Changing an antibody Fv against a DUF2383 domain-containing protein

The starting design was an antibody Fv modelled against a largely helical face of a DUF2383 domain-containing protein from Roseobacteraceae. The structures and binding effects described here, however plausible, were computed and never measured. Numbering runs sequentially along each chain.

Target: MTDTINTLAAKLAEDTLKVMDETGDDRFYMEVGNLLAASSQSLEEAFLTEIRVRLSERQARQFVIKRLTDHRSKLKAIEKQ

Starting design: VH: DVKLVESGGGLVKLGGSLKLSCAASGFTFSSYTMSWVRQTPEKRLELVAVIFPSTNSGYYPDTVKGRFTISRDNAQNTLYLQMSSLKSEDTALYYCARGGENGDWYLAYWGQGTTLTVSS VL: DVVMTQTPLSLPVSLGDQASISCRSSQSLLFWNGSNLLHWYLQKPGQSPKLLIYKASNRASGVPDRFSGSGSGTDFTLKISRVEAEDLGVYFCSQDIDRNITFGGGTKLEIK

Co-folded model of the target and the binder:
């Protein structure tokens, strides 16, 4: 039961994020959550958790990549001196 | 031009019911988040309800949950607020508002408002 | 609920002065896409509120450049570089980080 809810939530979150990426509607996951709240609070909670974790990972990854890019840019500036 | 016109306000006794309407024009009505926001006699602004493009279900603050229902008729470009079990605290000027572009929820356009007075 | 606190409650100014209004939120308004979901509305006497600034710093259509918004996270400021008579009224900040949109208590901009 709990594994089924988490599996469904994870798949729905993946598909929701794909739609968000394609449409540019950065709030669409909240509409999906509102729809779920009408029928299953357990699925809504699991879904929003999956969404938030995935979005947080995206932000953290961008931060990590930015640090590397900035470092490489500094090395290129020094090499040209 | 975006235009929102509220109607249906009036004087209602405690415990009574009233339905507000908002006629919308100048945009694709079904594509936007729509909200009811009220302004109290103390001039404070409060969300009453919001309805999203994809469903007929709305979100309500606890102060009105279970008593108020937001709905929309996309064929008639009309937003509704059904109010019941009215309390003196519900006395306010009620605004209809449209969300921003690209799924944004900030209140980009407001109507002129319609007044609800709840009397004992 | 996200609590929005505005200061000052009343701001008396002379025409031509700079005005600055503060808005603070009880939670960060930084959205996952990098936007700060803080908006400013102006309600002129006898009128409904109108959108002035959205997403902290973007002027709505038709809003003069003398209005500017700034800030991030929990601390935001609206500035008016040279107050004109048409700028008088009540300024509200508002957040929409989630479904329960909330407003500040308002700041009345008035002539000294």
């Amino acid at each position: 039961m709990t594994d089924t809810i988490n599996t469904l939530a994870a798949k729905l979150a993946e598909d929701t994020l794909k739609v968000m990426d394609e449409t540019g509607d950065d709030r669409f996951y909240m509409e999906v959550g509102n729809l779920l709240a009408a029928s299953s609070q357990s699925l809504e909670e699991a879904f929003l958790t999956e969404i938030r974790v995935r979005l947080s990972e995206r932000q953290a990854r961008q931060f990590v990549i930015k640090r590397l890019t900035d470092h490489r840019s500094k090395l290129k500036a020094i090499e040209k001196q | 031009d975006v235009k929102l016109v509220e109607s249906g306000g009036g004087l209602v006794k405690l415990g009574g019911s009233l339905k507000l309407s908002c006629a919308a024009s100048g945009f694709t009505f079904s594509s936007y988040t729509m909200s009811w926001v009220r302004q109290t006699p103390e001039k404070r602004l409060e969300l009453v309800a919001v309805i999203f493009p994809s469903t007929n279900s709305g979100y309500y603050p606890d102060t009105v949950k279970g008593r108020f229902t937001i709905s929309r008729d996309n064929a008639q470009n009309t937003l509704y607020l059904q109010m019941s079990s009215l309390k003196s605290e519900d006395t306010a000027l009620y605004y209809c508002a449209r969300g921003g572009e690209n799924g944004d929820w900030y209140l980009a356009y407001w109507g002129q408002g319609t007044t609800l007075t709840v009397s004992s | 609920d996200v609590v929005m606190t505005q200061t000052p409650l009343s701001l008396p100014v002379s025409l031509g002065d700079q005005a600055s209004i503060s808005c603070r939120s009880s939670q960060s308004l930084l959205f996952w896409n990098g936007s700060n979901l803080l908006h400013w509305y102006l309600q002129k006497p006898g009128q409904s509120p109108k959108l002035l600034i959205y997403k902290a710093s973007n002027r709505a259509s038709g809003v003069p450049d003398r209005f500017s918004g700034s800030g991030s996270g929990t601390d935001f400021t609206l500035k008016i570089s040279r107050v004109e008579a048409e700028d008088l009224g009540v300024y509200f900040c508002s957040q929409d980080i989630d479904r329960n949109i909330t407003f500040g208590g308002g700041t009345k901009l008035e002539i000294k």

In heavy CDR-H2, F52 lay against target E31 and N34, while S54 hydrogen-bonded to the former and S57 to the latter. Heavy W105, in CDR-H3, rested on target R27 and M30. Light F31, W32 and N33, in CDR-L1, gathered around target loop residue D26. In CDR-L3, light D96 paired with target R27, and light R99 reached target N34 and E44. Each trial altered the best design so far, called the parent.

The first trial combined heavy S57G with light F31T/R99K. The serine and arginine had hydrogen-bonded to target N34, the arginine had also paired with target E44, and the phenylalanine had covered target D26, R27, Y29 and M30. The combination was a likely setback for binding. The variant could not be placed reliably, perhaps because threonine offers much less surface than an aromatic ring and glycine has no hydroxyl.

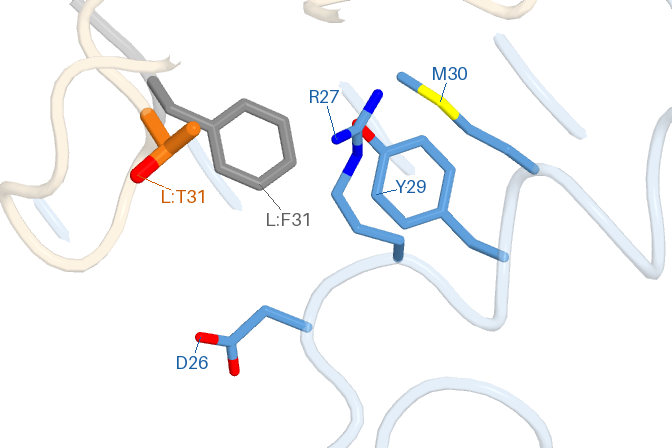
Light F31T beside target D26, R27, Y29 and M30, with the old side chain gray, the new one orange and target residues blue. Throughout, dashed lines are the polar contacts of just the one model drawn; the text goes by what most predictions agree on, which may be fewer bonds.

Heavy F52L/S57H/G58E altered the ring against target E31 and N34, the serine bonded to N34, and a glycine that grazed it. Relative to the parent, predicted binding deteriorated. No dependable structure emerged, though larger side chains at heavy 57 and 58 may have crowded target N34.

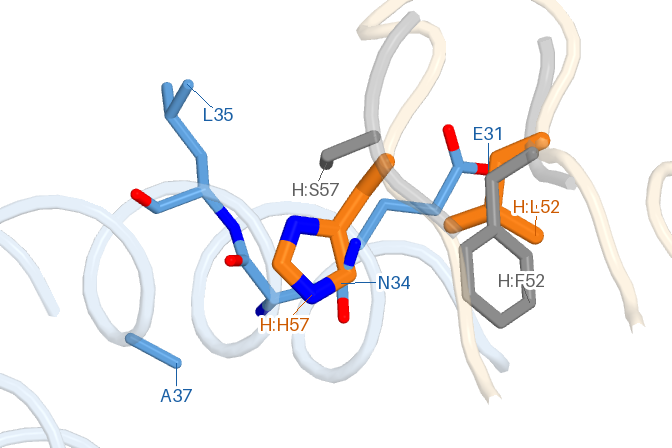
Heavy S57H and F52L, laid onto the earlier pose, near target E31, N34, L35 and A37.

Next came heavy W105D with light N33H/I97L. The tryptophan had rested on target R27 and M30, which the isoleucine only brushed, and the asparagine had hydrogen-bonded to target D26. This binder was predicted to underperform the parent. Its position was uncertain, but a short, charged aspartate would be a poor cover for methionine.

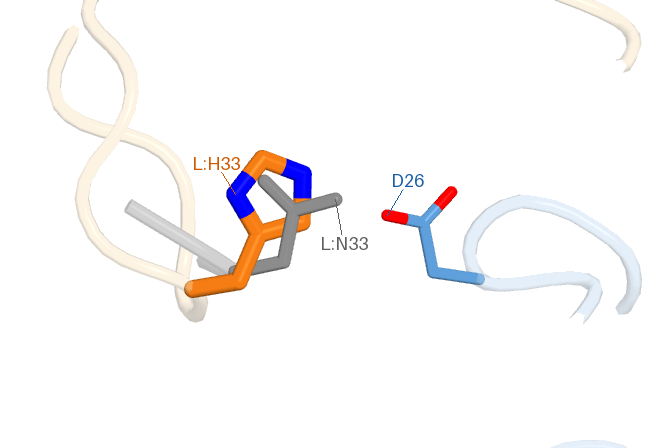
Light N33H beside target D26.

Heavy W105M with light R99Y replaced the same tryptophan and the arginine that reached target N34 and E44. In the predictions these changes helped greatly, and the variant became the parent. Heavy M105 kept both of the tryptophan's partners, while light Y99 lay against target M30 and hydrogen-bonded to its backbone. Heavy F52 also reached M30, heavy T55 bonded to target N34, and light D98 formed a salt bridge with target R52, although light F31 and W32 each lost some packing. Enclosing the nonpolar M30 probably outweighed the lost pairing with E44, but neither change was tested alone.

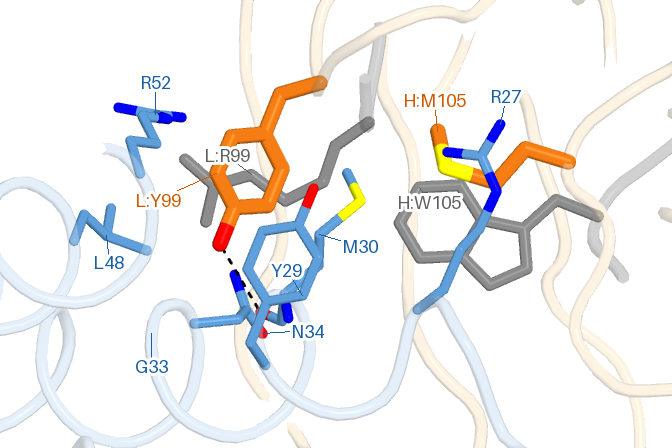
Light R99Y and heavy W105M among target R27, M30, G33 and N34.

Heavy G58Y with light F31M/N33A changed the glycine near target N34, the ring over target D26, R27 and Y29, and the asparagine bonded to D26. Against the parent, the variant lost heavily on predicted affinity. The model did not settle on a complex. Alanine cannot supply the amide's hydrogen bond, and tyrosine may not have fitted the glycine's space.

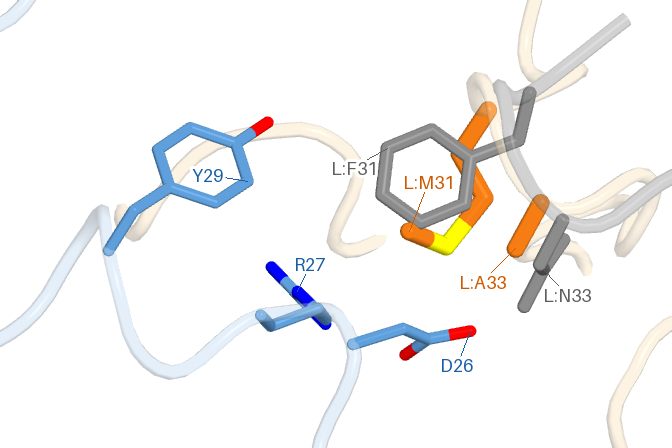
Light F31M and N33A near target D26, R27 and Y29.

Heavy P53Y/M105E with light N33H replaced a proline at the edge of target E31, the methionine on target R27 and M30, and again the partner of target D26. Predicted affinity fell sharply, and no trustworthy pose was found. As before, an acid at heavy 105 had accompanied histidine at light 33, so either could have been responsible.

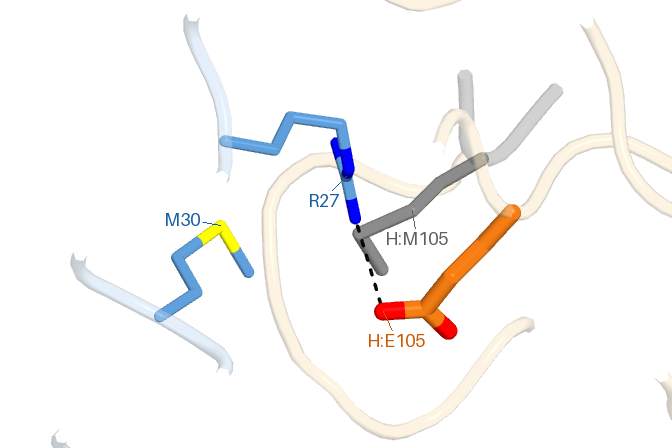
Heavy M105E beside target R27 and M30.

Heavy S57T with light D96Q altered the serine bonded to target N34 and the aspartate that held target R27 by a salt bridge and a backbone hydrogen bond. The pair was likely a large setback for binding. Both hydrogen bonds survived and light D98 gained a backbone bond to R27, but the salt bridge disappeared. Heavy F52 and M105 also left target M30, and heavy T55 released N34. This wider loosening may have mattered more than the missing charge.

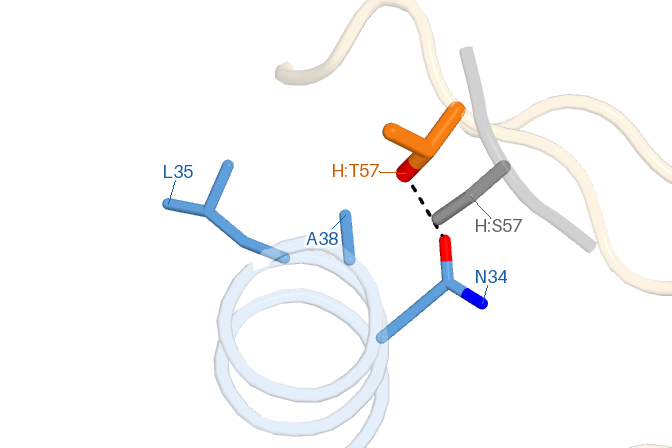
Heavy S57T near target N34, L35 and A38.

Heavy S57D with light W32V/N33R changed the same serine and both light residues hydrogen-bonded to target D26. The tryptophan had also lain against target M20, L55 and Q59. Predicted binding deteriorated greatly relative to the parent. The complex could not be modelled with confidence; plausibly, valine was too small to span the surface beneath the indole.

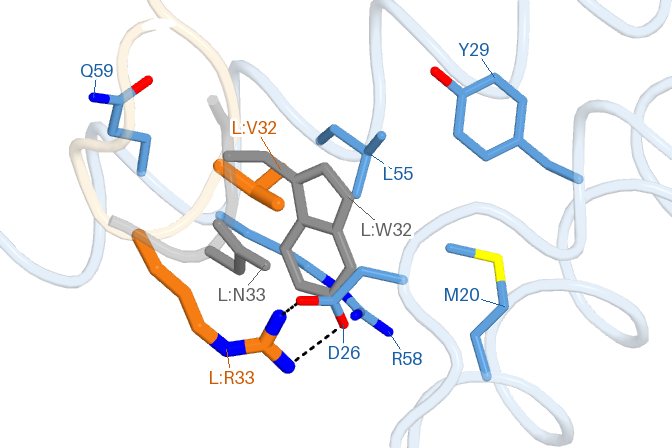
Light W32V and N33R near target M20, D26, Y29 and L55.

In the trial of heavy M105F with light L37F/Y99I, the methionine and tyrosine had shared target M30, and the methionine had rested on target R27, which the leucine skimmed. This binder was predicted to underperform the parent by far. Heavy F105 kept the methionine's contacts, light F37 met R27, and heavy D104 paired with it. However, light I99 made no lasting contact, light F31 left target D26 and R27, and heavy T55 left target N34. Losing the tyrosine's reach and hydroxyl probably contributed.

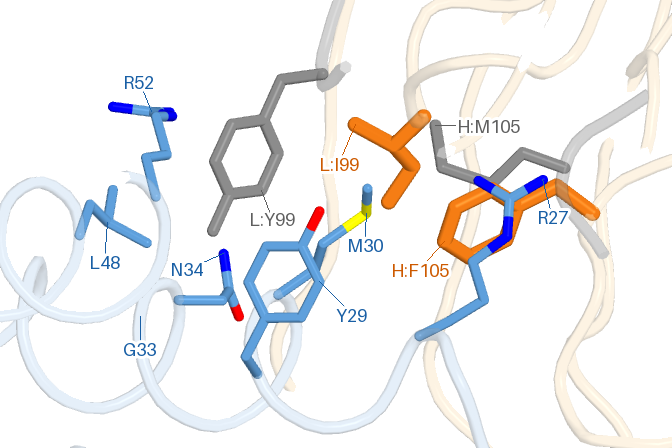
Heavy M105F and light Y99I among target R27, M30, G33 and N34.

Heavy S54N with light L37P/D96W replaced a serine bonded to target E31, the leucine near target R27, and the aspartate paired with R27. The changes seemed to help predicted binding and were carried forward. Light W96 kept the backbone hydrogen bond to R27, and light I97 added another. Yet heavy N54 had no steady partner, light P37 remained peripheral, and light F31 lost its packing against target D26. These contacts did not readily explain the gain, but they showed that the salt bridge to R27 was dispensable here.

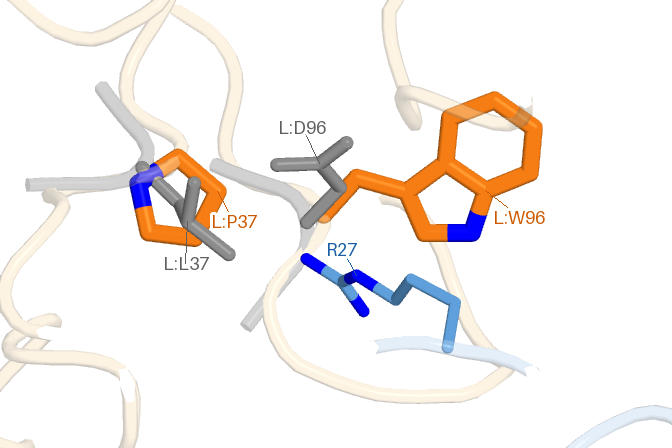
Light D96W and L37P beside target R27.

Light P37F/I97P changed the proline at the fringe of target R27 and the isoleucine whose backbone bonded to it. Against the parent, the variant lost badly on predicted affinity, and its placement was unreliable. Proline lacks a backbone NH and restricts loop shape, so it may have disturbed the hold of CDR-L3 on R27.

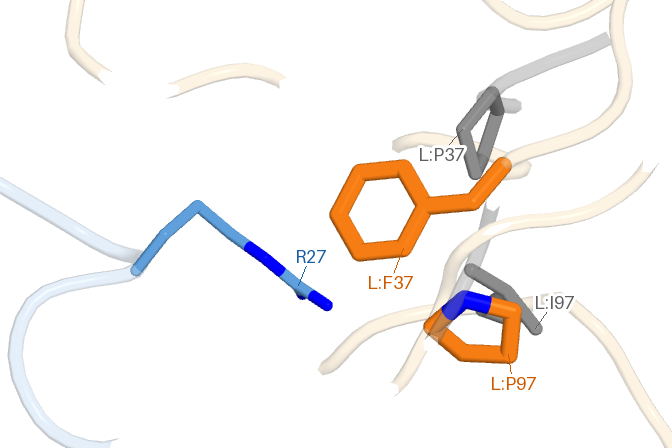
Light I97P and P37F beside target R27.

Heavy P53R/N56G/A108S replaced the proline that grazed target E31 and two residues with no regular target contact. Predicted affinity rose, and this variant became the parent. Heavy R53 formed a salt bridge with target D25, and heavy N54 settled against target F28 and E31, hydrogen-bonding to the latter. Heavy G56 and S108 still had no steady partners. Heavy F52 left target M30, heavy S57 lost a bond to the backbone of target N34, and light W32 left target Q59. The new charge pair was a plausible cause, though glycine may also have let CDR-H2 adjust.

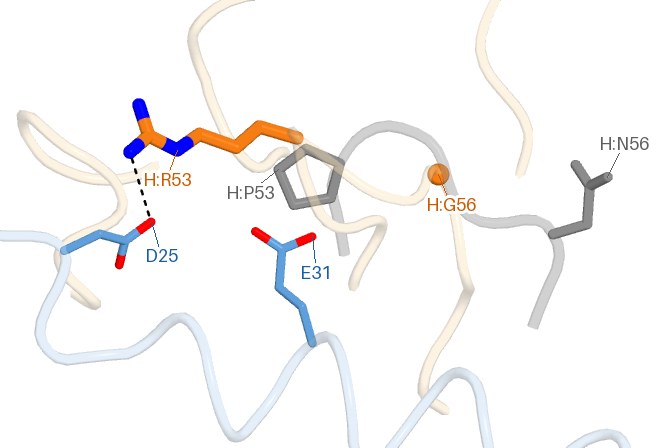
Heavy P53R and N56G near target D25 and E31.

Heavy F52L/T55R/G103R altered the ring on target E31 and N34, a threonine now hydrogen-bonded to E31, and a glycine near target D25 and R27. This was likely a major setback for binding. Heavy L52 kept the ring's contacts and added target M30, heavy R103 paired with D25, and heavy R53 paired with E31. But heavy R55 found no lasting partner, and heavy N54 lost target F28 and its bonds to E31. The added salt bridges apparently could not replace the close fit of short polar residues around E31.

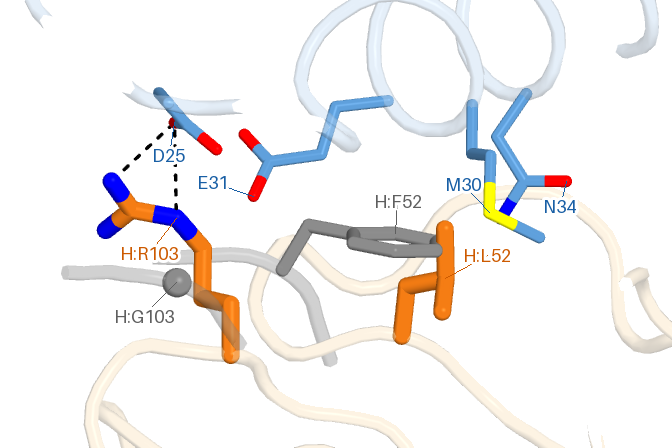
Heavy F52L and G103R near target D25, M30, E31 and N34.

Heavy F52K with light F31H replaced the phenylalanine on target E31 and N34 and the one on target R27, whose backbone also bonded to target Q59. Predicted binding deteriorated steeply relative to the parent. With no reliable pose, one could only infer that more polar residues served these packing sites poorly.

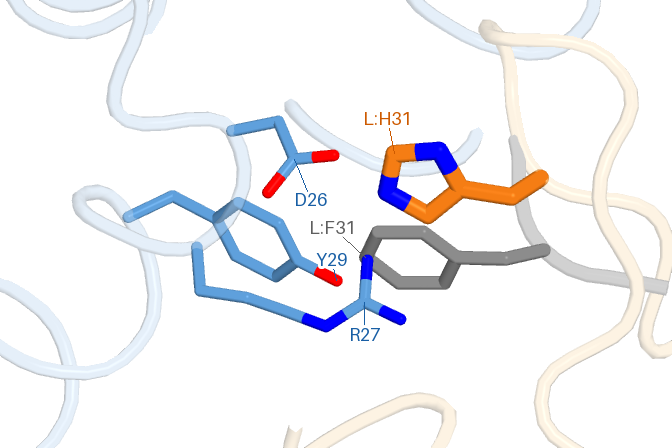
Light F31H near target D26, R27 and Y29.

Heavy F52R with light P37I/W96Q changed that heavy ring again, along with the proline near target R27 and the tryptophan whose backbone bonded to it. This binder was predicted to fall far short of the parent, and it could not be positioned with confidence. Like lysine, arginine at heavy 52 brought no evident benefit from the nearby target E31, although the light changes may have shared the blame.

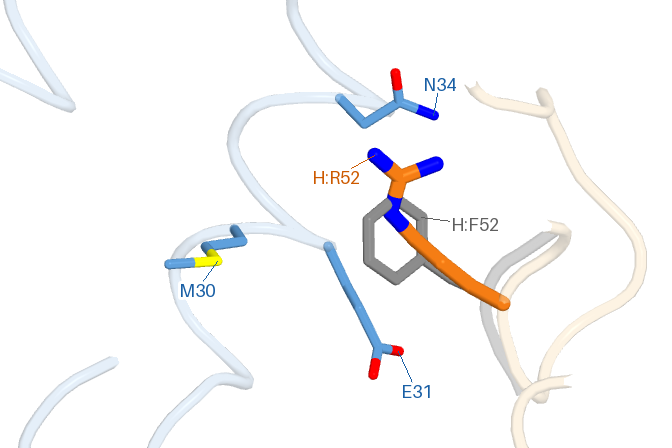
Heavy F52R near target M30, E31 and N34.

The best design overall therefore carried heavy P53R/S54N/N56G/W105M/A108S and light L37P/D96W/R99Y. It was predicted to bind far better than the start, with a confidently modelled interface.

Final design: VH: DVKLVESGGGLVKLGGSLKLSCAASGFTFSSYTMSWVRQTPEKRLELVAVIFRNTGSGYYPDTVKGRFTISRDNAQNTLYLQMSSLKSEDTALYYCARGGENGDMYLSYWGQGTTLTVSS VL: DVVMTQTPLSLPVSLGDQASISCRSSQSLLFWNGSNPLHWYLQKPGQSPKLLIYKASNRASGVPDRFSGSGSGTDFTLKISRVEAEDLGVYFCSQWIDYNITFGGGTKLEIK

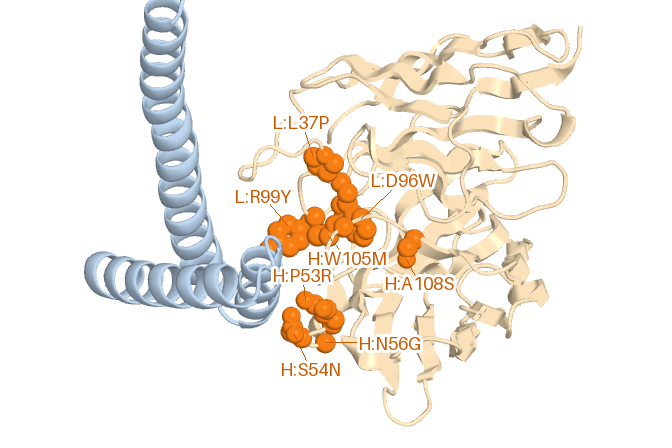
The final complex, with the target pale blue, the binder pale orange and side chains that differ from the start as orange spheres.

Because changes always came in groups, the preferences at single positions remained inferences. The predictions favored uncharged packing around target M30, supplied by methionine at heavy 105 and tyrosine at light 99, whose hydroxyl could also reach the target backbone. They favored aromatic rings at heavy 52 against target E31 and N34, at light 31 against target R27, and at light 32 across target M20, Y29 and L55. Target R27 was also held by the backbone of light 96 and 97, with no need for an acid at light 96.

Short polar side chains suited the hydrogen-bonding sites: heavy N54 and T55 at target E31, heavy S57 at target N34, and light N33 at target D26. Charge pairs were retained between heavy R53 and target D25 and between light D98 and target R52. The predictions argued against acids at heavy 105, basic residues at heavy 52, bulk at heavy 58, a small residue at light 32, proline at light 97, and extra salt bridges gained at the expense of the hydrogen bonds around target E31.